# Antibody substitutions at an acidic surface of an acyl carrier protein

One leucine stands out at this site on an acyl carrier protein from Planctomycetota: a hydrophobic side chain in a stretch crowded with aspartates. The binder is an antibody Fv. All structures and binding outcomes described here are computational predictions, and none comes from an assay.

Target sequence: MDNPSQLANLEAAESKIIEYLKKIVGGAPRPDDSLAVLGVDSVAMAELTFELEKQFSIQIDDDILDVDTIRELTHYVLSRQKQ

Starting Fv: VH: EVQLQESGPSLVKPSQTLSLTCSVTGDMSSSPSMSWIRKFPGNKLEYMGYITYTNTTNYHPSLKSRISITRDTSKNQHYLQLSSVTTEDTATYYCANRPQKYWGEGTLVTVSA VL: DIVLTQSPATLSVTPGDSVSLSCRASQSDFTVLHWYQQKSHESPRLLIKYIDTQASGIPSRFSGSGSGTDFTLSINSVETEDFGMYFCQQKNDDPKTFGGGTKLEIK

Here is the predicted structure of the unmutated complex.
């Protein structure tokens, strides 16, 4: 963790994503949890994509298919926020 | 397990169209995006583009006028066409699925008169 | 285009040494940055995804780190099977780009 500001941004974005995932799949999702293991099916994925685009003002591309865990999703989402 | 295998001619003449097939075997229960990547002499890699399971394509800007990536879901095959080739297109060509976890073995294509 | 500059171009080591391979991006605070290994006569193998996450089946001696524009692949106690080429790739922006590679070779 070489940049405290980047770590704070990661943690804030991750908390937002976890909060939304709780609404979709319930339980207590954690950063290392796999989206597939959490039960994010194609319908849930479409809703997740729509919400991420809105909340983070980003465009989701096919690279989201590379994502496995919530932490990885967070990195992906932040990478799509243009500075 | 998923296996990818590139096939096509190993020698192509300048100005012709390079045509390659990527054959997929194993469990592809979702129809993932397929990427084409090439490795030039000297170990330089270039991401050429991809096609999605909905047939949306994305191409490297320098190749956009010459490249076509297509697929046939009934045959589990993906195709690369690169028109108007020159000797600078000599490379080993790979297909790779998402997230680039599975790669084909690669096929060397030489462009020579 | 995001340019990835890998250094050194060649790194000569003895098995058992620990090493660090550098990948520097021309821009971006957060980068979707992956590391691949390519041994002679083999296809690339995904090692590290999203800067620091090991791909499935990759030995624990491989790790990734970095932030901003500076990223590192670390190999603790290099084994003889580790010699070959290492590439970083960014998928942050189109076009997706690779670094020029680092050759890890036996001293």
């Amino acid at each position: 963790m070489d940049n405290p500001s980047q770590l704070a941004n990661l943690e804030a974005a991750e908390s937002k994503i976890i909060e939304y995932l709780k609404k979709i799949v319930g339980g207590a999702p954690r950063p290392d949890d796999s989206l597939a293991v959490l039960g994010v099916d194609s319908v849930a994925m479409a809703e997740l994509t729509f919400e991420l685009e809105k909340q983070f003002s980003i465009q989701i591309d096919d690279d989201i298919l590379d994502v496995d865990t919530i932490r990885e999703l967070t990195h992906y989402v932040l990478s799509r926020q243009k500075q | 397990e998923v296996q990818l295998q590139e096939s096509g001619p190993s020698l192509v003449k300048p100005s012709q169209t390079l045509s390659l097939t990527c054959s997929v075997t194993g469990d592809m229960s979702s129809s993932p995006s397929m990427s084409w990547i090439r490795k030039f002499p000297g170990n330089k890699l270039e991401y050429m583009g991809y096609i999605t399971y909905t047939n949306t394509t994305n191409y490297h800007p320098s190749l956009k006028s010459r490249i076509s990536i297509t697929r046939d879901t009934s045959k589990n095959q993906h195709y690369l066409q690169l028109s108007s080739v020159t000797t600078e297109d000599t490379a080993t060509y790979y297909c790779a699925n998402r997230p680039q976890k599975y790669w084909g073995e690669g096929t060397l294509v030489t462009v020579s008169a | 285009d995001i340019v990835l500059t890998q250094s050194p171009a060649t790194l000569s080591v003895t098995p058992g040494d620990s090493v660090s391979l550098s990948c520097r991006a021309s821009q971006s605070d957060f980068t979707v940055l992956h590391w691949y290994q390519q041994k002679s006569h083999e296809s690339p193998r995904l090692l590290i995804k999203y800067i620091d996450t090991q791909a499935s089946g990759i030995p624990s001696r491989f790790s990734g780190s970095g932030s901003g524009t500076d990223f590192t692949l670390s190999i603790n106690s290099v084994e003889t099977e580790d010699f070959g080429m290492y590439f970083c790739q960014q998928k942050n922006d189109d076009p997706k780009t690779f670094g020029g590679g680092t050759k890890l070779e036996i001293k």

Binder residues are marked HC (heavy chain) or LC (light chain) and numbered sequentially along each chain. Unmarked residues belong to the target.

The leucine is L65, flanked by D62, D63 and D66. Initially, HC Y50 and HC T52 rest against D62, while HC R98, LC K91 and LC K96 form salt bridges with D63, D66 or both. LC K49 and LC Y50 meet a neighbouring helix at E72. Each variant is compared with the baseline, the best design up to that point.

## The E72 helix and the aspartate cluster

With LC F30S + LC T53V, predicted affinity is much higher. LC position 30, in CDR-L1, has no steady target contact with either side chain. In CDR-L2, the threonine grazes only E72, whereas the similarly sized, nonpolar valine grazes R71, E72 and H75. HC Y50 also gains a hydrogen bond to D62. These modest changes do not fully explain so large a gain. Both substitutions enter the baseline.

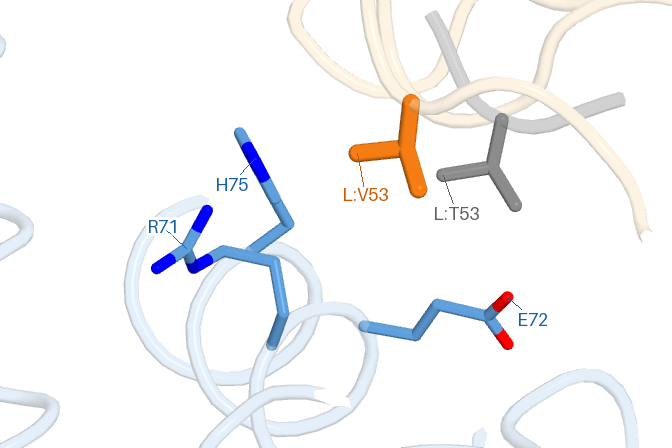
LC T53V beside target R71, E72 and H75, with the old side chain in gray, the new one in orange and target residues in blue. Only one of the repeated predictions is pictured each time, with dashes for its possible hydrogen bonds; some don't hold up in repeat predictions, and the text doesn't count them.

HC P32R + HC P99S makes the modelled interaction much weaker. HC position 32, in CDR-H1, stays out of steady contact. The CDR-H3 proline packs against D66, which serine only brushes, and LC K49 loses its hydrogen bond to the D66 backbone. Proline's rigid ring may help shape this loop.

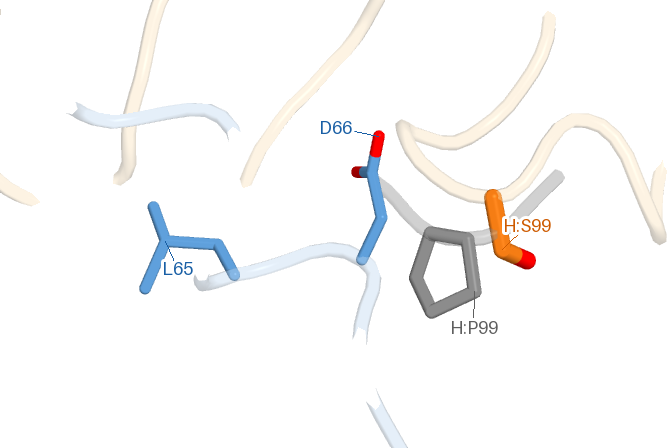
HC P99S with target L65 and D66.

HC S33W + LC K49I is predicted to be very harmful, and the complex cannot be placed with confidence. The framework lysine LC K49 ordinarily bonds to the D66 backbone and forms a salt bridge with E72; an isoleucine side chain can do neither. Tryptophan may also crowd the spot where HC S33 skims L65.

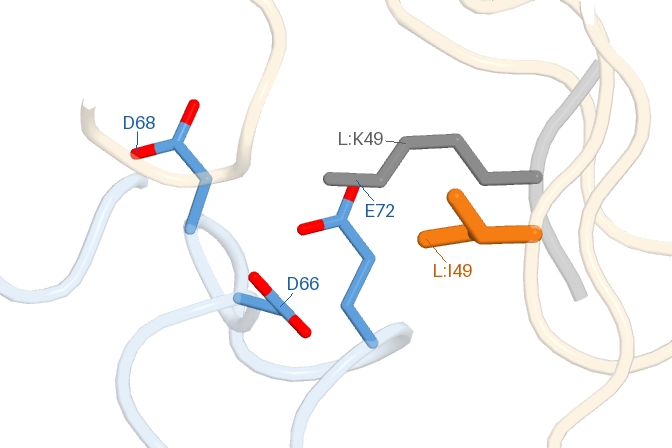
LC K49I with target D66, D68 and E72.

LC D52E + LC D94N leaves predicted affinity essentially unchanged. The longer glutamate in CDR-L2 turns a glancing contact with H75 into packing and a hydrogen bond, and pairs with R71. The asparagine removes a negative charge near D63. However, HC R98 stops packing against L65 and LC K49 loses its backbone hydrogen bond, perhaps offsetting the gains. Neither substitution is kept.

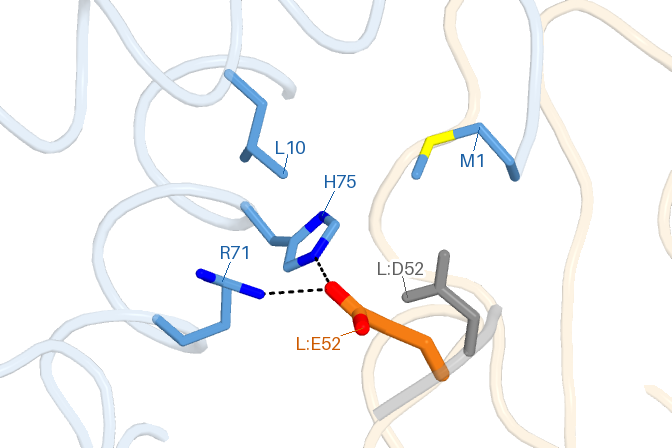
LC D52E with target R71 and H75, alongside M1 and L10.

## The heavy chain around D62

The modelled interaction gets weaker with HC S33A + HC T56S. Alanine skims L65 just as serine does. HC S56, in CDR-H2, gains a hydrogen bond to D62, but HC R98 loses one to that residue's backbone. The contacts offer no clear explanation for the decline.

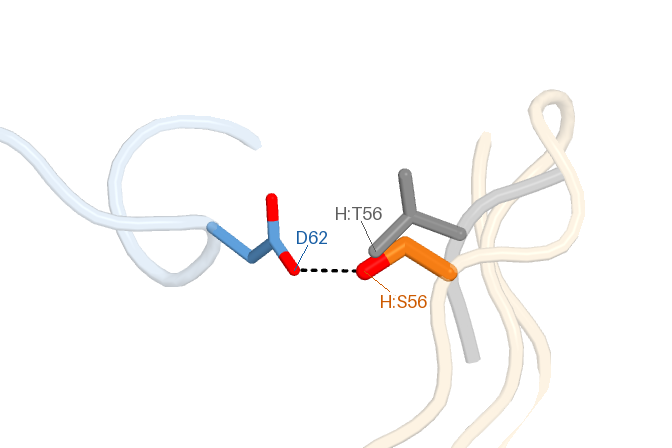
HC T56S with target D62.

For HC S33G + HC Y50R, predicted affinity is far lower. Glycine gives up the light contact with L65. The CDR-H2 tyrosine both packs against and hydrogen-bonds to D62, whereas arginine merely grazes D61. Despite the acidic surroundings, a positive charge seems a poor exchange for the ring and its hydroxyl.

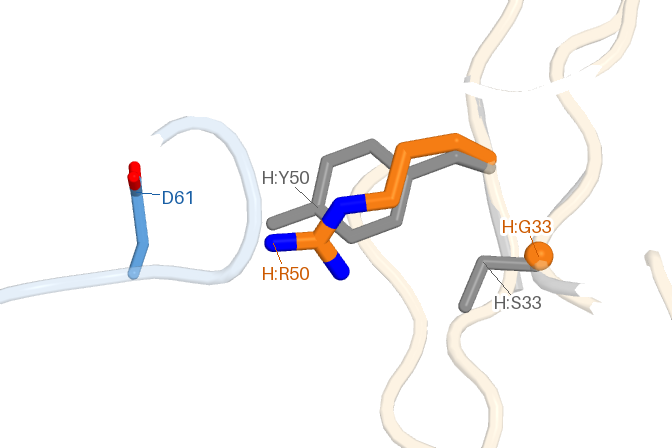
HC Y50R + HC S33G near target D61, with the old binder laid onto the new pose.

## The light chain from D66 to H75

LC K49W + LC K91R weakens the modelled interaction severely and yields no reliable pose. Tryptophan removes the charge that pairs with E72 and adds considerable bulk. Arginine keeps the charge with which LC K91, in CDR-L3, engages D66, but changes its shape. The loss of LC K49 is again a plausible cause.

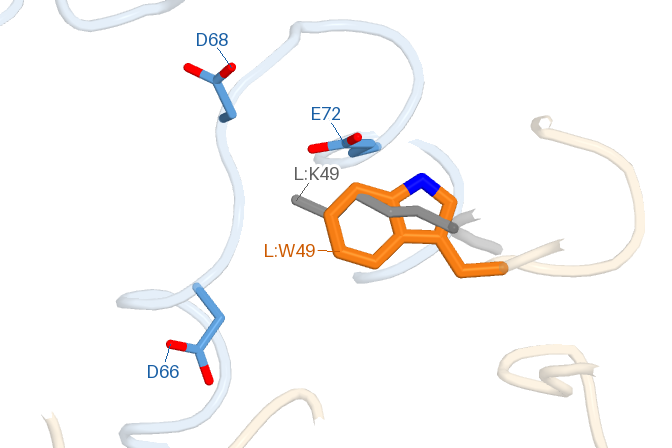
LC K49W with target D66, D68 and E72.

Predicted affinity drops sharply with LC Y50Q + LC V53K, and the binding orientation is again uncertain. Glutamine lacks the broad ring that LC Y50 lays against E72 and H75. Lysine, replacing the compact valine, could attract E72 but also be repelled by R71.

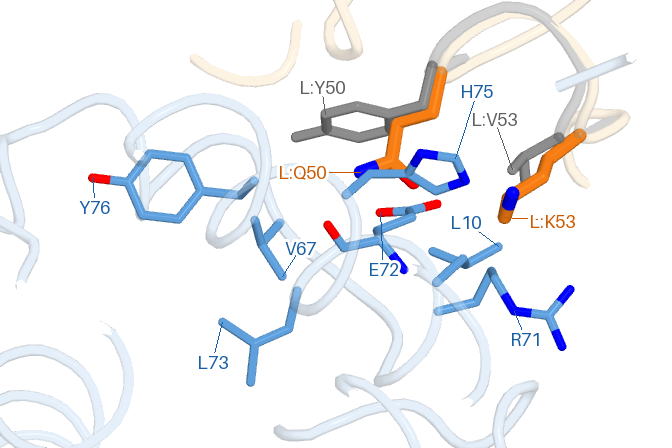
LC Y50Q + LC V53K laid onto the earlier design's pose, near target residues including R71, E72, H75 and Y76.

Replacing two tyrosines, HC Y50R + LC Y50T, is predicted to be very harmful. This time the arginine forms salt bridges with D62 and D63, and the threonine still packs against E72 and H75. LC K49 loses its bond to the D66 backbone. The aromatic rings may provide a fit that these replacement contacts cannot match.

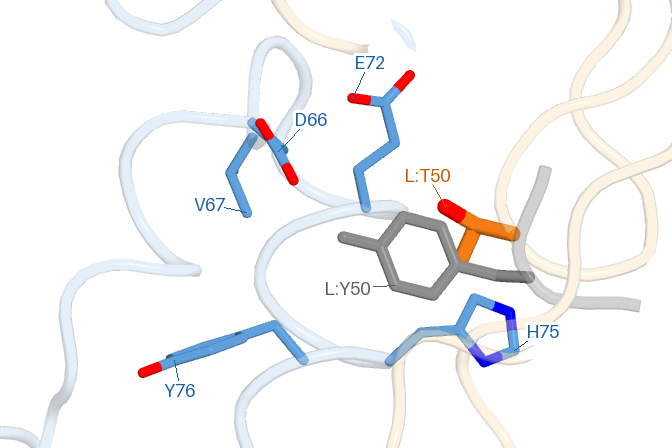
LC Y50T with target D66, V67, E72, H75 and Y76.

The modelled interaction gets stronger with LC D52E + LC K91S. Glutamate again packs against and hydrogen-bonds to H75, and LC V53 now packs against E72. Serine gives up the salt bridge to D66 and only brushes D63 and R80, while LC K96 no longer lies near the like-charged R80. Better helix contact and less crowding of positive charges may both contribute, although LC D52E brings no net gain in its earlier pairing. Both substitutions join the baseline.

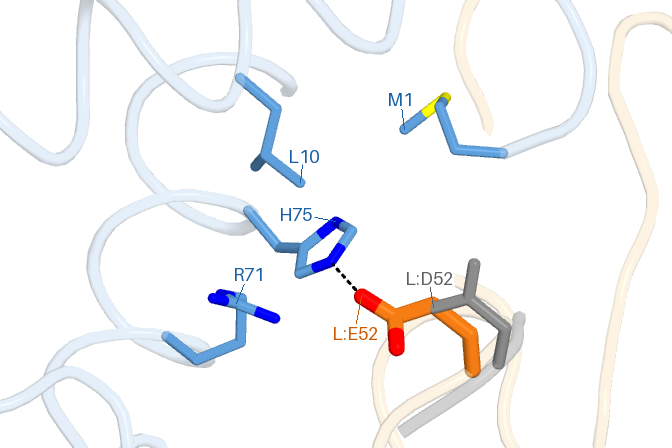
LC D52E with target H75 and R71, alongside M1 and L10.

## The heavy chain around L65 and D66

HC Y53R + HC R98L gives much lower predicted affinity. The CDR-H2 tyrosine packs against L65, which its replacement barely reaches. Leucine in CDR-H3 cannot maintain the salt bridges from HC R98 to D63 and D66. HC Y50 also loses its hold on D62, and HC T52 its packing against L65, suggesting a wider disturbance.

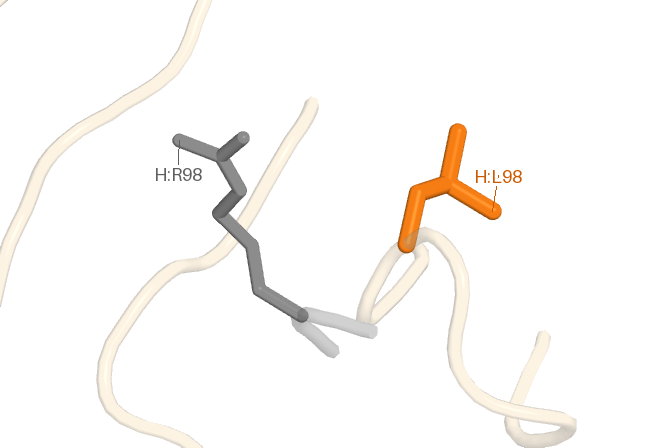
HC R98L, with the old binder laid onto the new pose and no target residue close enough to be drawn.

HC M34W + HC R98L likewise makes the modelled interaction far weaker. Neither methionine nor tryptophan at this CDR-H1 position makes steady target contact. Both salt bridges vanish again, along with the same HC Y50 and HC T52 contacts. The recurring pattern points to HC R98 as a likely anchor.

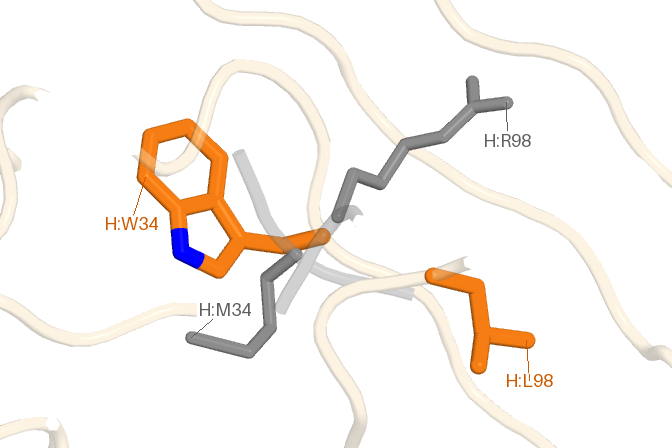
HC R98L + HC M34W, with the old binder laid onto the new pose and no target residue near enough to show.

HC S33A + HC Y53R is predicted to be harmless but brings no benefit, so the baseline stands. Both positions lose contact with L65, suggesting that their hold on it is dispensable. This also makes HC R98L the likelier source of harm when paired with HC Y53R.

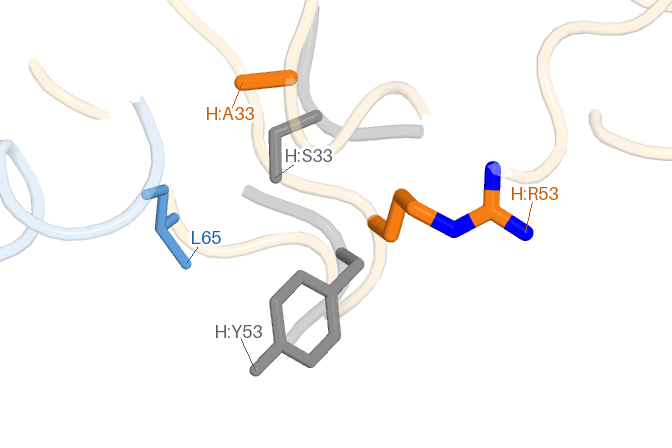
HC Y53R + HC S33A with target L65.

With HC P99S + LC A55E, predicted affinity is far lower and no dependable pose emerges. Serine again removes the ring that rests on D66. LC A55, in CDR-L2, has no steady target contact, though glutamate there adds negative charge to a binder facing an acidic surface.

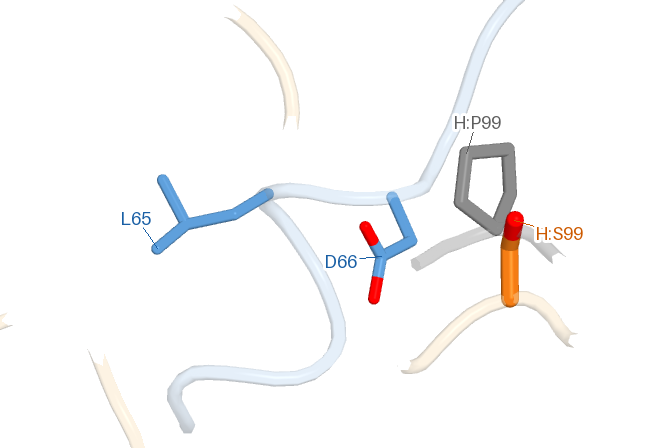
HC P99S with target L65 and D66.

HC T52R + HC R98Y is predicted to be harmful. The new CDR-H2 arginine keeps threonine's packing against D62 and L65, bonds to the D62 backbone and takes over the salt bridges to D63 and D66. The new tyrosine packs against D66, but HC Y50 loses D62. Relocating the charge may compensate in part, since the decline is smaller than in either HC R98L variant.

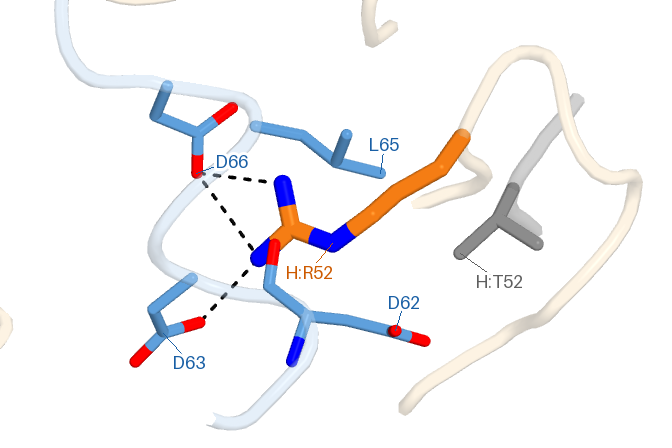
HC T52R with target D62, D63, L65 and D66.

The modelled interaction gets much weaker with HC P99L + LC S91D, and the pose cannot be assigned confidently. Leucine is hydrophobic but lacks proline's backbone constraint. Aspartate puts a negative charge where serine brushes D63, inviting repulsion. Either could be responsible.

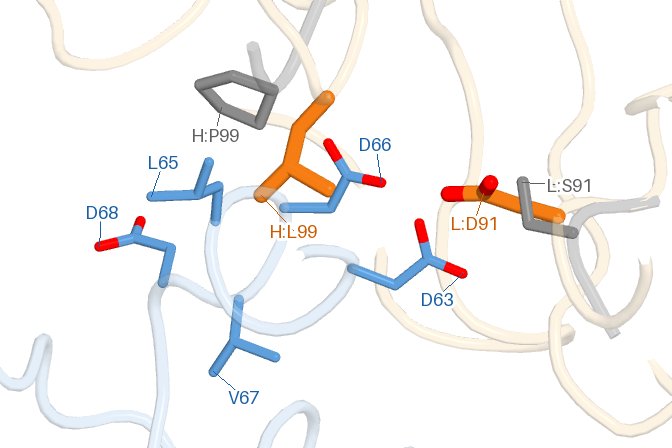
HC P99L + LC S91D laid onto the earlier design's pose, near target D63, L65, D66, V67 and D68.

## The interface as a whole

The best design carries LC F30S + LC D52E + LC T53V + LC K91S. Its predicted affinity is much higher than that of the starting Fv, and its modelled interface is moderately confident.

Final Fv: VH: EVQLQESGPSLVKPSQTLSLTCSVTGDMSSSPSMSWIRKFPGNKLEYMGYITYTNTTNYHPSLKSRISITRDTSKNQHYLQLSSVTTEDTATYYCANRPQKYWGEGTLVTVSA VL: DIVLTQSPATLSVTPGDSVSLSCRASQSDSTVLHWYQQKSHESPRLLIKYIEVQASGIPSRFSGSGSGTDFTLSINSVETEDFGMYFCQQSNDDPKTFGGGTKLEIK

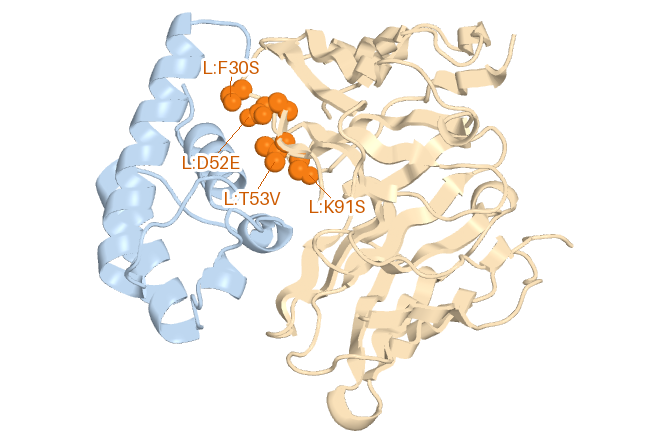
The whole final complex, with the target in pale blue, the binder in pale orange and side chains that differ from the start as orange spheres.

Because every substitution is made in a pair, preferences at individual positions are inferences. The predictions favor positive charges in specific places: arginine at HC 98 for D63 and D66, and lysine at LC 49 for E72 and the D66 backbone. LC K96, never varied, also pairs with D63. They favor tyrosine at HC 50 against D62, tyrosine at LC 50 against E72, H75 and Y76, and proline at HC 99 against D66.

Around this core, the favored design has a glutamate at LC 52 that reaches H75, a compact valine at LC 53, and serines at LC 30 and LC 91. The packing of HC Y53 against L65 appears optional.

The predictions argue against removing the charge at HC 98 or LC 49, or replacing the CDR-H3 proline or either position 50 tyrosine, and they suggest caution with new acidic residues facing the aspartates. Extra salt bridges alone do not ensure higher predicted affinity: this surface appears to need well-placed charges together with closely fitting rings.